A cysteine lies at the edge of the target site, the one with which peroxiredoxins reduce peroxides. The target is a thioredoxin-dependent peroxiredoxin from Cantharellales, possibly a single domain of it, and the binder is an 89-residue minibinder. Every structure and every effect on binding here comes from computer prediction, not from measurement.

Target sequence: MPHELIGKKAPSFSLTSSNDETYTVTPGETGGKPLAIFFFPKAGTPVCTKEACSFRDSLSDNEAYSGSGVTVIGISADTPKKLKPWVEENKLPYPVLSDADRKVRKDLYKTSSGLLGLIDGRYTFFVDAKGIVRGVEDSSLRASAHINFVDKWLETVKSESK

Starting binder: DELYELAKNLTREEFVETIQIAFDLSEEKAEALYDYTVEEAEEDGESESDMIVEALFEIVKYRYPDESPDEISRKLVVLNKKVYKKLHQ

Here is the predicted structure of the unmutated complex.
Amino acid sequence: MPHELIGKKAPSFSLTSSNDETYTVTPGETGGKPLAIFFFPKAGTPVCTKEACSFRDSLSDNEAYSGSGVTVIGISADTPKKLKPWVEENKLPYPVLSDADRKVRKDLYKTSSGLLGLIDGRYTFFVDAKGIVRGVEDSSLRASAHINFVDKWLETVKSESK
Amino acid sequence: DELYELAKNLTREEFVETIQIAFDLSEEKAEALYDYTVEEAEEDGESESDMIVEALFEIVKYRYPDESPDEISRKLVVLNKKVYKKLHQ
């Protein structure tokens, strides 16, 4: 079943970042730039770290990412205190936000659990410059699937503007 | 380290019984988890044993956030050795 948000305006929200600062996400008000919002289960796991670092590397080394000006945002239920050392150790250059009560992932973004209910779901939402959710990737274990999913959508929206 | 080496020879039956005990899962759920993990490894072109270990650490960190990964890894290795012995005795 396709995710219910596909084709709809992505919800706006505010969360506390790993640096204890309020970060507000307003889809469609991004200066003509797309958003890649990825929800991950838990800072410090091998898959979450691989995923986060791959987004980091793609922002510098992948022309689709760097050329588009895409904003990458990571979100988990970890507290800011738990997120901060993980973000610093891995030198993540994008906001990583704390959804400790899981309201953003559950109530707004309608994500499910992952790995047959054993963890929070791993979800990436691609949001175009108009604020519309264009696709959702939900592989629980394949970090590469999430990075490639965003790459594909960046190429797609680029060709749409031609 | 030791868990990665163990996983290289881990059978479906050994995995299923080990995680049933470790995570208090039904056999059906443990079987589904194994099958999902193997399918994801094939889709990604990654080794089955590496993805099995990654899946275990994802679950461990989520379910037991206060235990160190090294402690959990050692407990899983010990448990799997007991399971292996049982299944081959």
């Amino acid at each position: 079943m396709p995710h219910e948000l596909i084709g709809k305006k992505a919800p706006s929200f505010s969360l506390t970042s790993s640096n204890d600062e309020t970060y507000t996400v307003t889809p469609g008000e991004t200066g003509g730039k797309p958003l890649a919002i990825f929800f991950f289960p838990k800072a410090g796991t091998p898959v979450c770290t691989k995923e986060a670092c791959s987004f980091r590397d793609s922002l510098s080394d992948n022309e689709a990412y760097s050329g588009s000006g895409v904003t990458v945002i990571g979100i988990s239920a970890d507290t800011p205190k738990k997120l901060k050392p993980w973000v610093e150790e891995n030198k993540l250059p994008y906001p990583v936000l704390s959804d400790a009560d899981r309201k953003v992932r559950k109530d707004l973004y309608k994500t499910s659990s992952g790995l047959l209910g054993l963890i929070d779901g791993r979800y990436t939402f691609f949001v175009d410059a108009k604020g519309i959710v264009r696709g959702v990737e939900d592989s629980s274990l394949r970090a590469s699937a999430h990075i490639n999913f965003v790459d594909k959508w960046l190429e797609t929206v680029k060709s749409e503007s031609k | 380290d030791e868990l990665y080496e163990l996983a290289k020879n881990l059978t479906r039956e050994e995995f299923v019984e080990t995680i049933q005990i470790a995570f208090d899962l039904s056999e059906e759920k443990a079987e589904a988890l194994y099958d999902y993990t193997v399918e994801e490894a094939e889709e990604d072109g990654e080794s089955e044993s590496d993805m099995i270990v990654e899946a275990l650490f994802e679950i461990v960190k989520y379910r037991y956030p206060d235990e160190s990964p090294d402690e959990i890894s050692r407990k899983l290795v010990v448990l799997n050795k007991k399971v292996y012995k049982k299944l081959h005795q």

The cysteine is target Cys48. Around it lie the target's loop from Pro41 to Thr45, a greasy stretch including Leu115, Leu116 and Leu118, and a loop bearing Leu141 and Arg142. The binder faces them mainly with helices 3 and 4. Each variant is made from, and compared with, the reference: the best design so far.

## Variant 1: positions 40, 55 and 61

The binder is altered by p.Glu40Leu + p.Ala55Ile + p.Lys61Leu. Glu40, in helix 3, hydrogen-bonds to target Ser139, touches Leu141 and forms a salt bridge with Arg142. In helix 4, Ala55 meets target Leu141 and Lys61 meets Thr45. The predicted grip is greatly loosened.

The new side chains keep the nonpolar contacts, but Leu40 cannot make the polar ones. That may contribute, though no substitution is isolated.

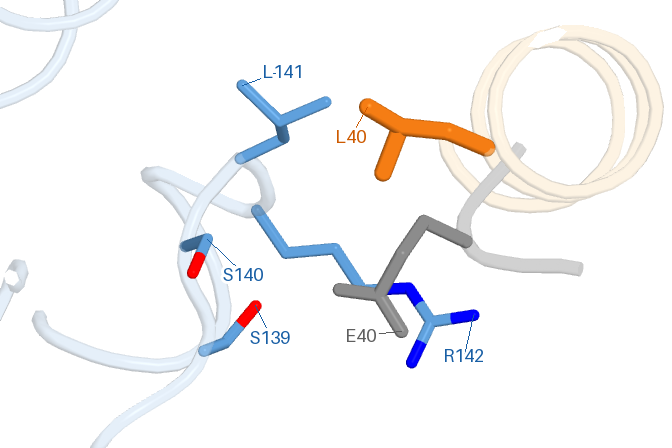
The p.Glu40Leu substitution near target Ser139, Leu141 and Arg142, with the old side chain gray, the new one orange and target residues blue. In every panel, a dashed line is a polar contact in that particular model; the text follows the consensus of the predictions, so the two can differ.

## Variant 2: positions 40, 61 and 65

In p.Glu40Lys + p.Lys61Arg + p.Pro65Gly, Glu40 and Lys61 are replaced along with a loop proline that grazes target Lys42 and Lys82. The short version: worse predicted binding.

Arg61 hydrogen-bonds to the backbone of target Gly44, but Lys40 finds no stable partner. Repulsion from target Arg142, or a floppier loop at Gly65, could outweigh the new bond.

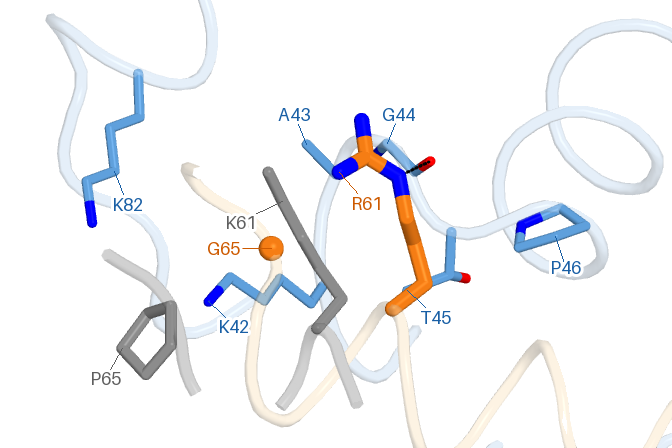
The p.Lys61Arg + p.Pro65Gly substitutions near target Lys42, Gly44, Thr45 and Lys82.

## Variant 3: position 58

Glu58, in helix 4, hydrogen-bonds to target Thr45 and the Val47 backbone, and forms a salt bridge with Arg122. Applying p.Glu58Ile yields a far looser predicted binder.

Ile58 rests against target Pro41, Thr45 and Ile119 but offers no polar atoms. This pocket appears to need a negatively charged hydrogen-bond acceptor, for which greasy contact is a poor exchange.

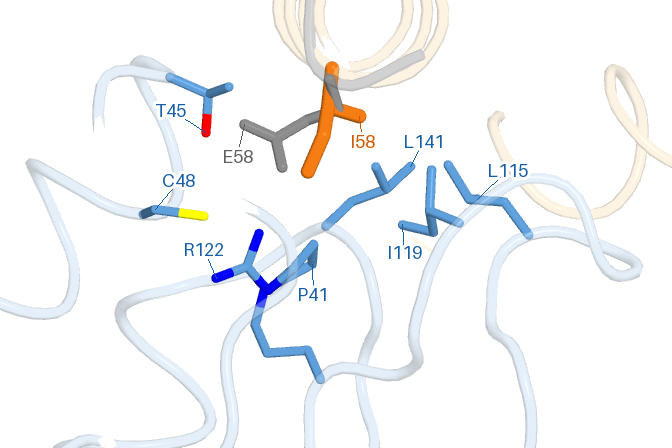
The p.Glu58Ile substitution among target Pro41, Thr45, Ile119 and Arg122.

## Variant 4: position 58

The p.Glu58Lys variant reverses the charge facing target Thr45, Val47 and Arg122. It is expected to bind far less avidly than the reference.

The prediction settles on no reliable arrangement, so new contacts cannot be read. Presumably a positive amine suits neither target Arg122 nor the nearby hydrogen-bond donors.

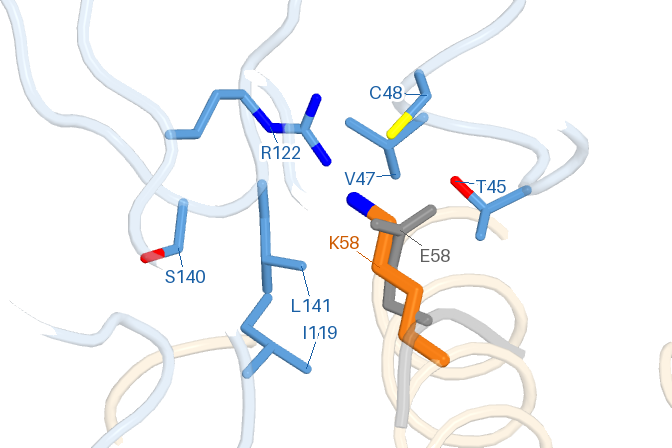
The p.Glu58Lys variant laid onto the earlier design's pose, near target Thr45, Val47 and Arg122.

## Variant 5: position 40

The binder is altered by p.Glu40Met alone, replacing the partner of target Ser139, Leu141 and Arg142. Its modelled grip is loosened.

Met40 touches only target Arg142, with which binder Glu43 and Asp44 now form salt bridges. A long, greasy side chain may sit poorly in this polar spot.

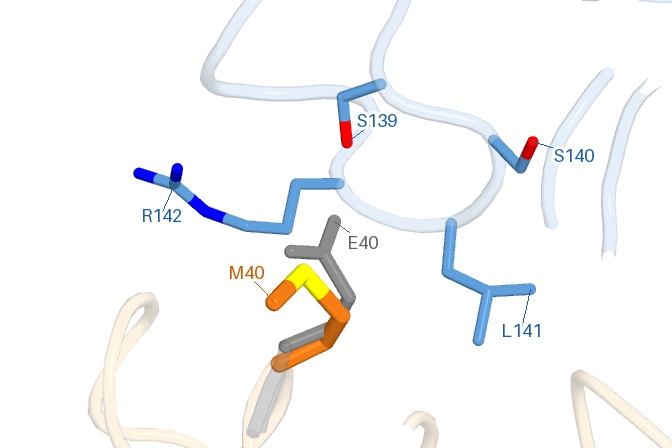
The p.Glu40Met substitution near target Ser139, Leu141 and Arg142.

## Variant 6: position 43

Glu43, in helix 3, lies against target Arg142 without a salt bridge. The short version for p.Glu43Lys: better predicted binding. This becomes the reference.

Lys43 still lies against target Arg142, despite their like charges, and binder Asp44 gains a salt bridge to it. Thinning a crowd of acidic side chains may help. However, that bridge also appears in variants 2 and 5, so it is not a full explanation.

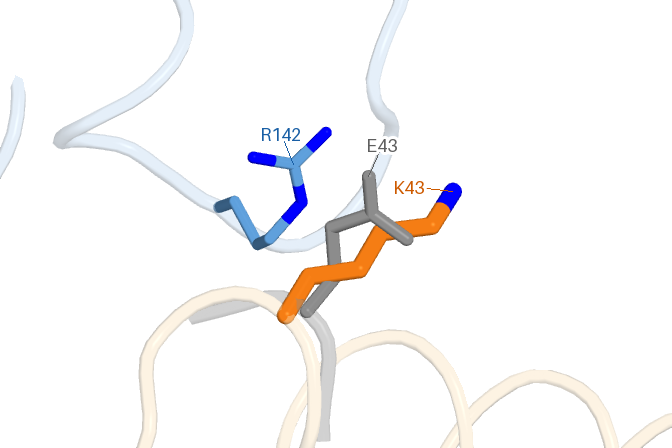
The p.Glu43Lys substitution beside target Arg142.

## Variant 7: positions 43, 64 and 67

Here p.Lys43Glu + p.Tyr64Pro + p.Glu67Leu restores glutamate beside target Arg142 and changes two loop residues that have no lasting target contact. It yields a far looser predicted binder.

Glu43 takes over the salt bridge to target Arg142 from Asp44, and binder Lys29 loses target Leu116. The reversal probably costs something, and Pro64 may distort the loop without ever touching the target.

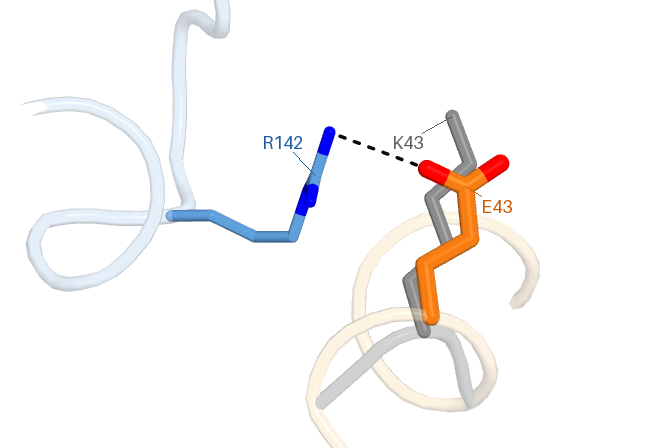
The p.Lys43Glu substitution beside target Arg142.

## Variant 8: position 40

The p.Glu40Ser variant shortens the side chain that bonds to target Ser139 and Arg142. It is expected to bind about as well as the reference, which is retained.

Ser40 touches target Leu141 and Arg142 but makes neither bond. Those bonds thus look dispensable, at least with binder Lys43 present and Asp44 engaging the arginine. Small and polar seems acceptable here.

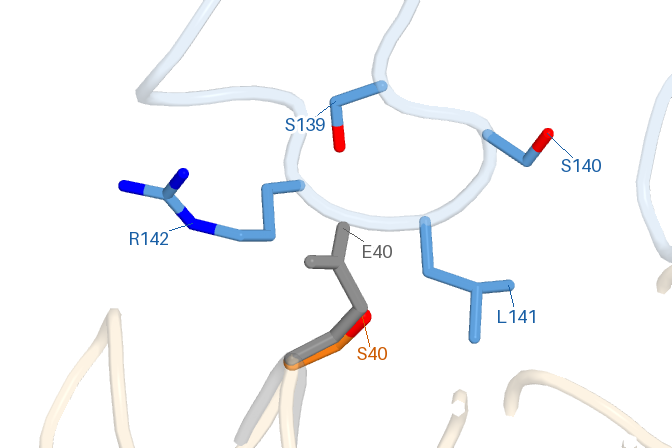
The p.Glu40Ser substitution near target Ser139, Leu141 and Arg142.

## Variant 9: positions 29, 55 and 61

The binder is altered by p.Lys29Leu + p.Ala55Val + p.Lys61Ser. Lys29, in helix 3, hydrogen-bonds to the backbone of target Leu116, while Ala55 and Lys61 touch target Leu141 and Thr45. The computed grip is loosened.

Leu29 keeps contact without the bond, Ser61 shifts to target Lys42, and binder Tyr36 loses target Ser140. Val55, like Ile55 earlier, branches close to the backbone, which helices tend to disfavor. Any of these could matter.

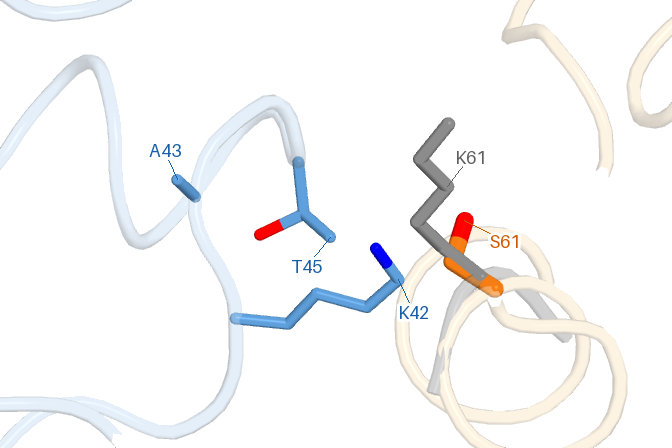
The p.Lys61Ser substitution near target Lys42, Ala43 and Thr45.

## Variant 10: position 62

Tyr62, in helix 4, contacts target Lys42, Leu118 and Ile119 and hydrogen-bonds to Arg102 and Asp120. The short version for p.Tyr62Lys: worse modelled binding.

Lys62 forms a salt bridge with target Asp120 and touches Ile119, but loses the rest. A broad ring with a polar tip apparently serves this mixed surface better than a charge does.

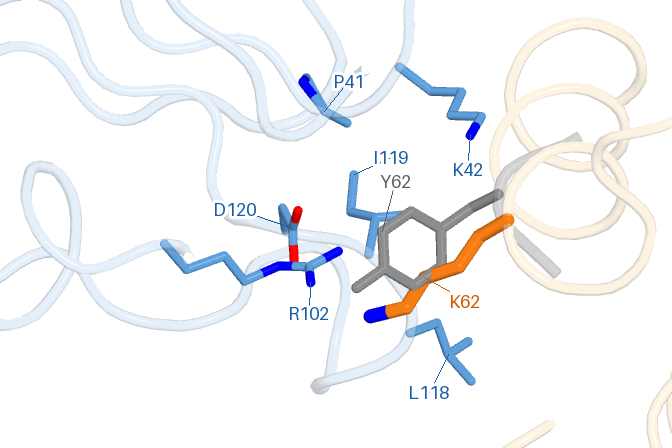
The p.Tyr62Lys substitution among target Lys42, Arg102, Ile119 and Asp120.

## Variant 11: positions 32, 37 and 65

In helix 3, Ala32 brushes target Leu116 and Thr37 meets Leu141; the binder's loop residue Pro65 touches target Lys42. Applying p.Ala32Phe + p.Thr37Leu + p.Pro65Gln yields a looser predicted binder.

Phe32 settles against target Leu116 and Gln65 hydrogen-bonds to Lys82, but Leu37 hardly reaches Leu141. Binder Lys29 and Tyr36 lose their bonds to the target backbone, suggesting that added bulk displaces helix 3.

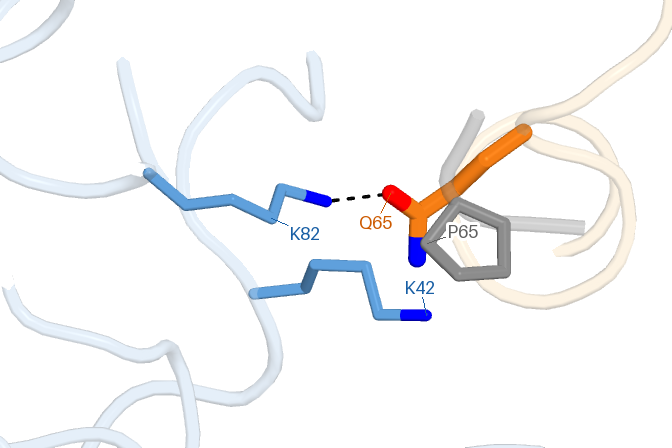
The p.Pro65Gln substitution near target Lys42 and Lys82.

## Variant 12: position 57

Phe57, in helix 4, rests on target Pro46. The p.Phe57His variant is predicted to bind more avidly than the reference, and replaces it.

His57 only skims target Pro46. Binder Phe23, Ala32 and Glu54 gain contact with target Leu118, Leu116 and Val47 respectively, while Lys29 loses its hold on Leu116. The smaller ring may let the binder reseat, but the contacts give no clear explanation.

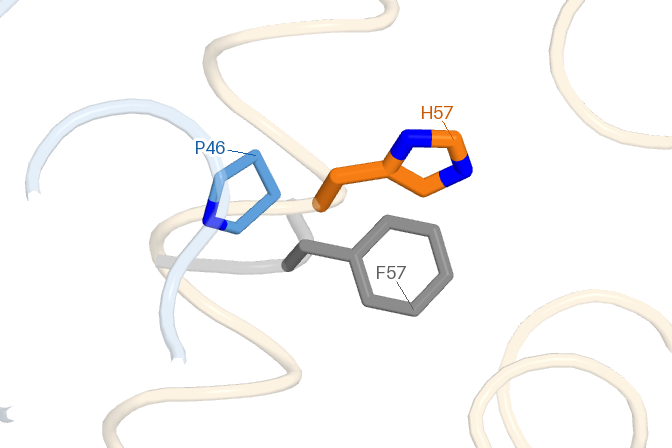
The p.Phe57His substitution beside target Pro46.

## Variant 13: positions 36, 54 and 59

The binder is altered by p.Tyr36Phe + p.Glu54Arg + p.Ile59Thr. Tyr36, in helix 3, touches target Leu115 and Leu141 and hydrogen-bonds to the Ser140 backbone. In helix 4, Glu54 pairs with target Lys50, and Ile59 meets Leu115 and Leu118. The predicted grip is loosened.

Phe36 loses target Ser140 and Thr59 loses Leu115. Arg54 trades its salt bridge for a bond to the target Leu141 backbone. Poorer coverage of the leucines is one plausible cause.

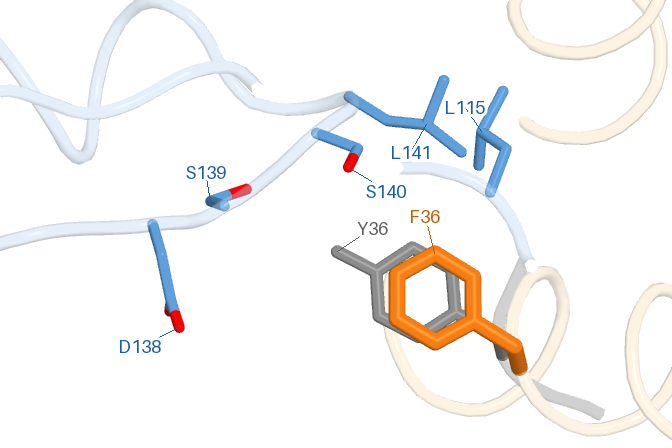
The p.Tyr36Phe substitution near target Leu115, Ser140 and Leu141.

## Variant 14: positions 36, 40 and 66

In p.Tyr36Arg + p.Glu40Met + p.Asp66Thr, the partners of target Ser140 and Ser139 change together with a loop aspartate that grazes target Lys82. The short version: much worse predicted binding.

Arg36 leaves target Leu115, Ser140 and Leu141 for Leu116, Met40 touches only Leu141, and Thr66 makes no steady contact. Met40 was already unfavorable alone, and removing the ring from between the leucines probably adds to the cost.

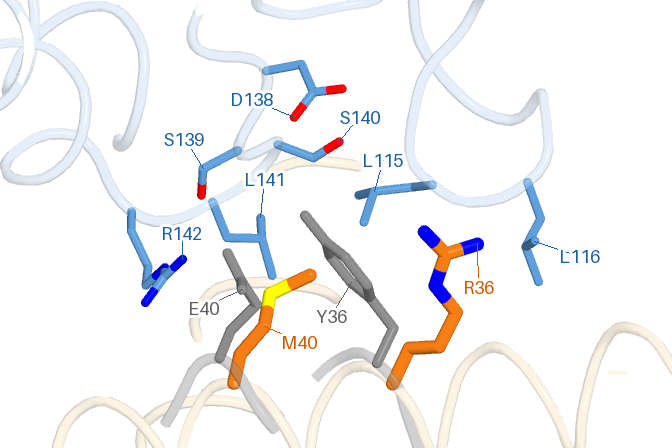
The p.Tyr36Arg + p.Glu40Met substitutions near target Leu115, Leu116, Leu141 and Arg142.

## Variant 15: positions 29, 55 and 60

Lys29 now only brushes target Leu116, Ala55 touches target Leu141, and Val60 in helix 4 has no regular partner. Applying p.Lys29Arg + p.Ala55Met + p.Val60Ser yields a tighter predicted binder, the new reference.

Arg29 restores the hydrogen bond to the target Leu116 backbone, Met55 lies against Leu141, and Ser60 stays uninvolved. Arginine's reach and methionine's flexible, unbranched chain may both help, but the credit cannot be divided.

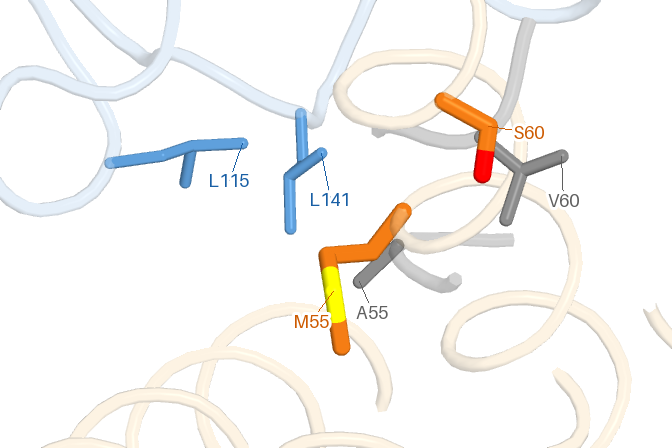
The p.Ala55Met + p.Val60Ser substitutions, shown with target Leu115 and Leu141.

## Variant 16: position 54

The p.Glu54Tyr variant replaces a salt-bridge partner of target Lys50. It is expected to bind about as well as the reference, and is not carried forward.

Tyr54 leans on target Val47 instead. Either that contact compensates, or the bridge is worth little, since binder Glu46 also pairs with this lysine in the reference.

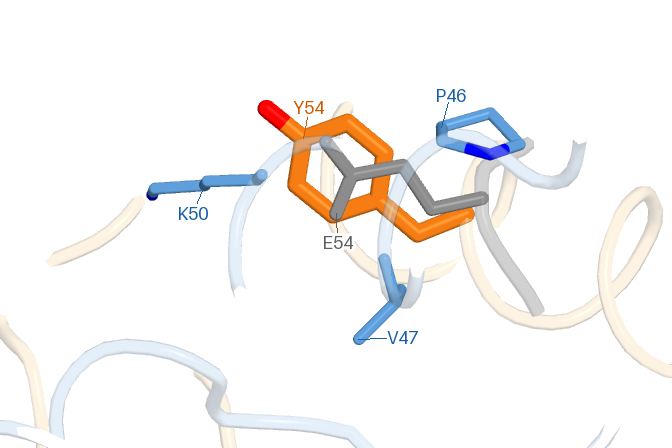
The p.Glu54Tyr substitution near target Pro46, Val47 and Lys50.

## Variant 17: positions 32, 69 and 86

The binder is altered by p.Ala32Lys + p.Pro69Thr + p.Lys86Leu. Pro69, in helix 5, grazes target Gly44, and the other two make no consistent contact. The modelled grip is essentially unchanged, and the reference stands.

Lys32 just reaches target Leu116, while Thr69 and Leu86 stay clear. These positions seem peripheral, although opposing effects could cancel.

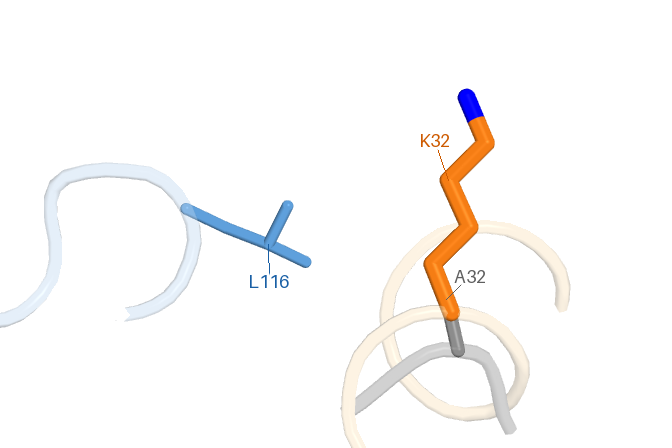
The p.Ala32Lys substitution near target Leu116.

## Variant 18: positions 40, 58 and 59

In p.Glu40Asp + p.Glu58Ser + p.Ile59Val, the side chains facing target Ser139 and Arg142, the Thr45 and Arg122 pocket, and Leu115 and Leu118 all shrink. The short version: much worse computed binding.

Asp40 forms a salt bridge with target Arg142, but Ser58 makes none of glutamate's bonds and Val59 loses target Leu115. Variants 3 and 4 make position 58 the leading suspect.

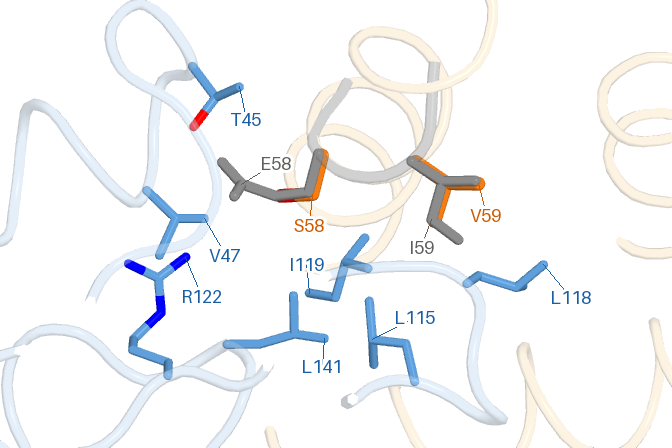
The p.Glu58Ser + p.Ile59Val substitutions near target Thr45, Val47, Leu115 and Arg122.

## What this target wants

The overall best is variant 15, which carries p.Lys29Arg + p.Glu43Lys + p.Phe57His + p.Ala55Met + p.Val60Ser. It is predicted to bind far better than the starting design, with a confidently modelled interface.

Final binder: DELYELAKNLTREEFVETIQIAFDLSEERAEALYDYTVEEAEKDGESESDMIVEMLHEISKYRYPDESPDEISRKLVVLNKKVYKKLHQ

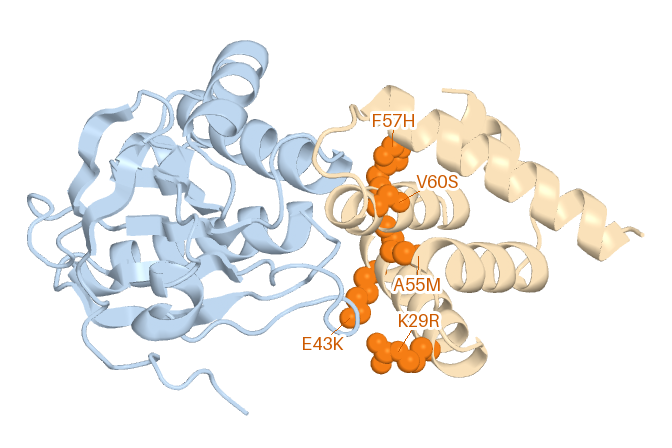
The final complex, with the target pale blue, the binder pale orange and side chains that differ from the start as orange spheres.

The predictions most strongly favor glutamate at binder position 58, engaging target Thr45, the Val47 backbone and Arg122. They also favor tyrosine at 62, spanning target Lys42, Ile119 and Asp120. Binder Tyr36, Met55 and Ile59 cover the target's leucines and Arg29 bonds to the Leu116 backbone, though the evidence for these comes from combined substitutions.

At the rim, the predictions prefer lysine to glutamate at binder position 43, with Asp44 pairing with target Arg142, and histidine to phenylalanine at 57. Position 40 accepts glutamate or serine, and 54 glutamate or tyrosine.

They argue against removing the carboxylate at binder position 58, exchanging the ring at 62 for lysine, and placing a long greasy side chain at 40. More tentatively, they discourage reduced coverage of target Leu115 and proline changes in the binder loop after helix 4.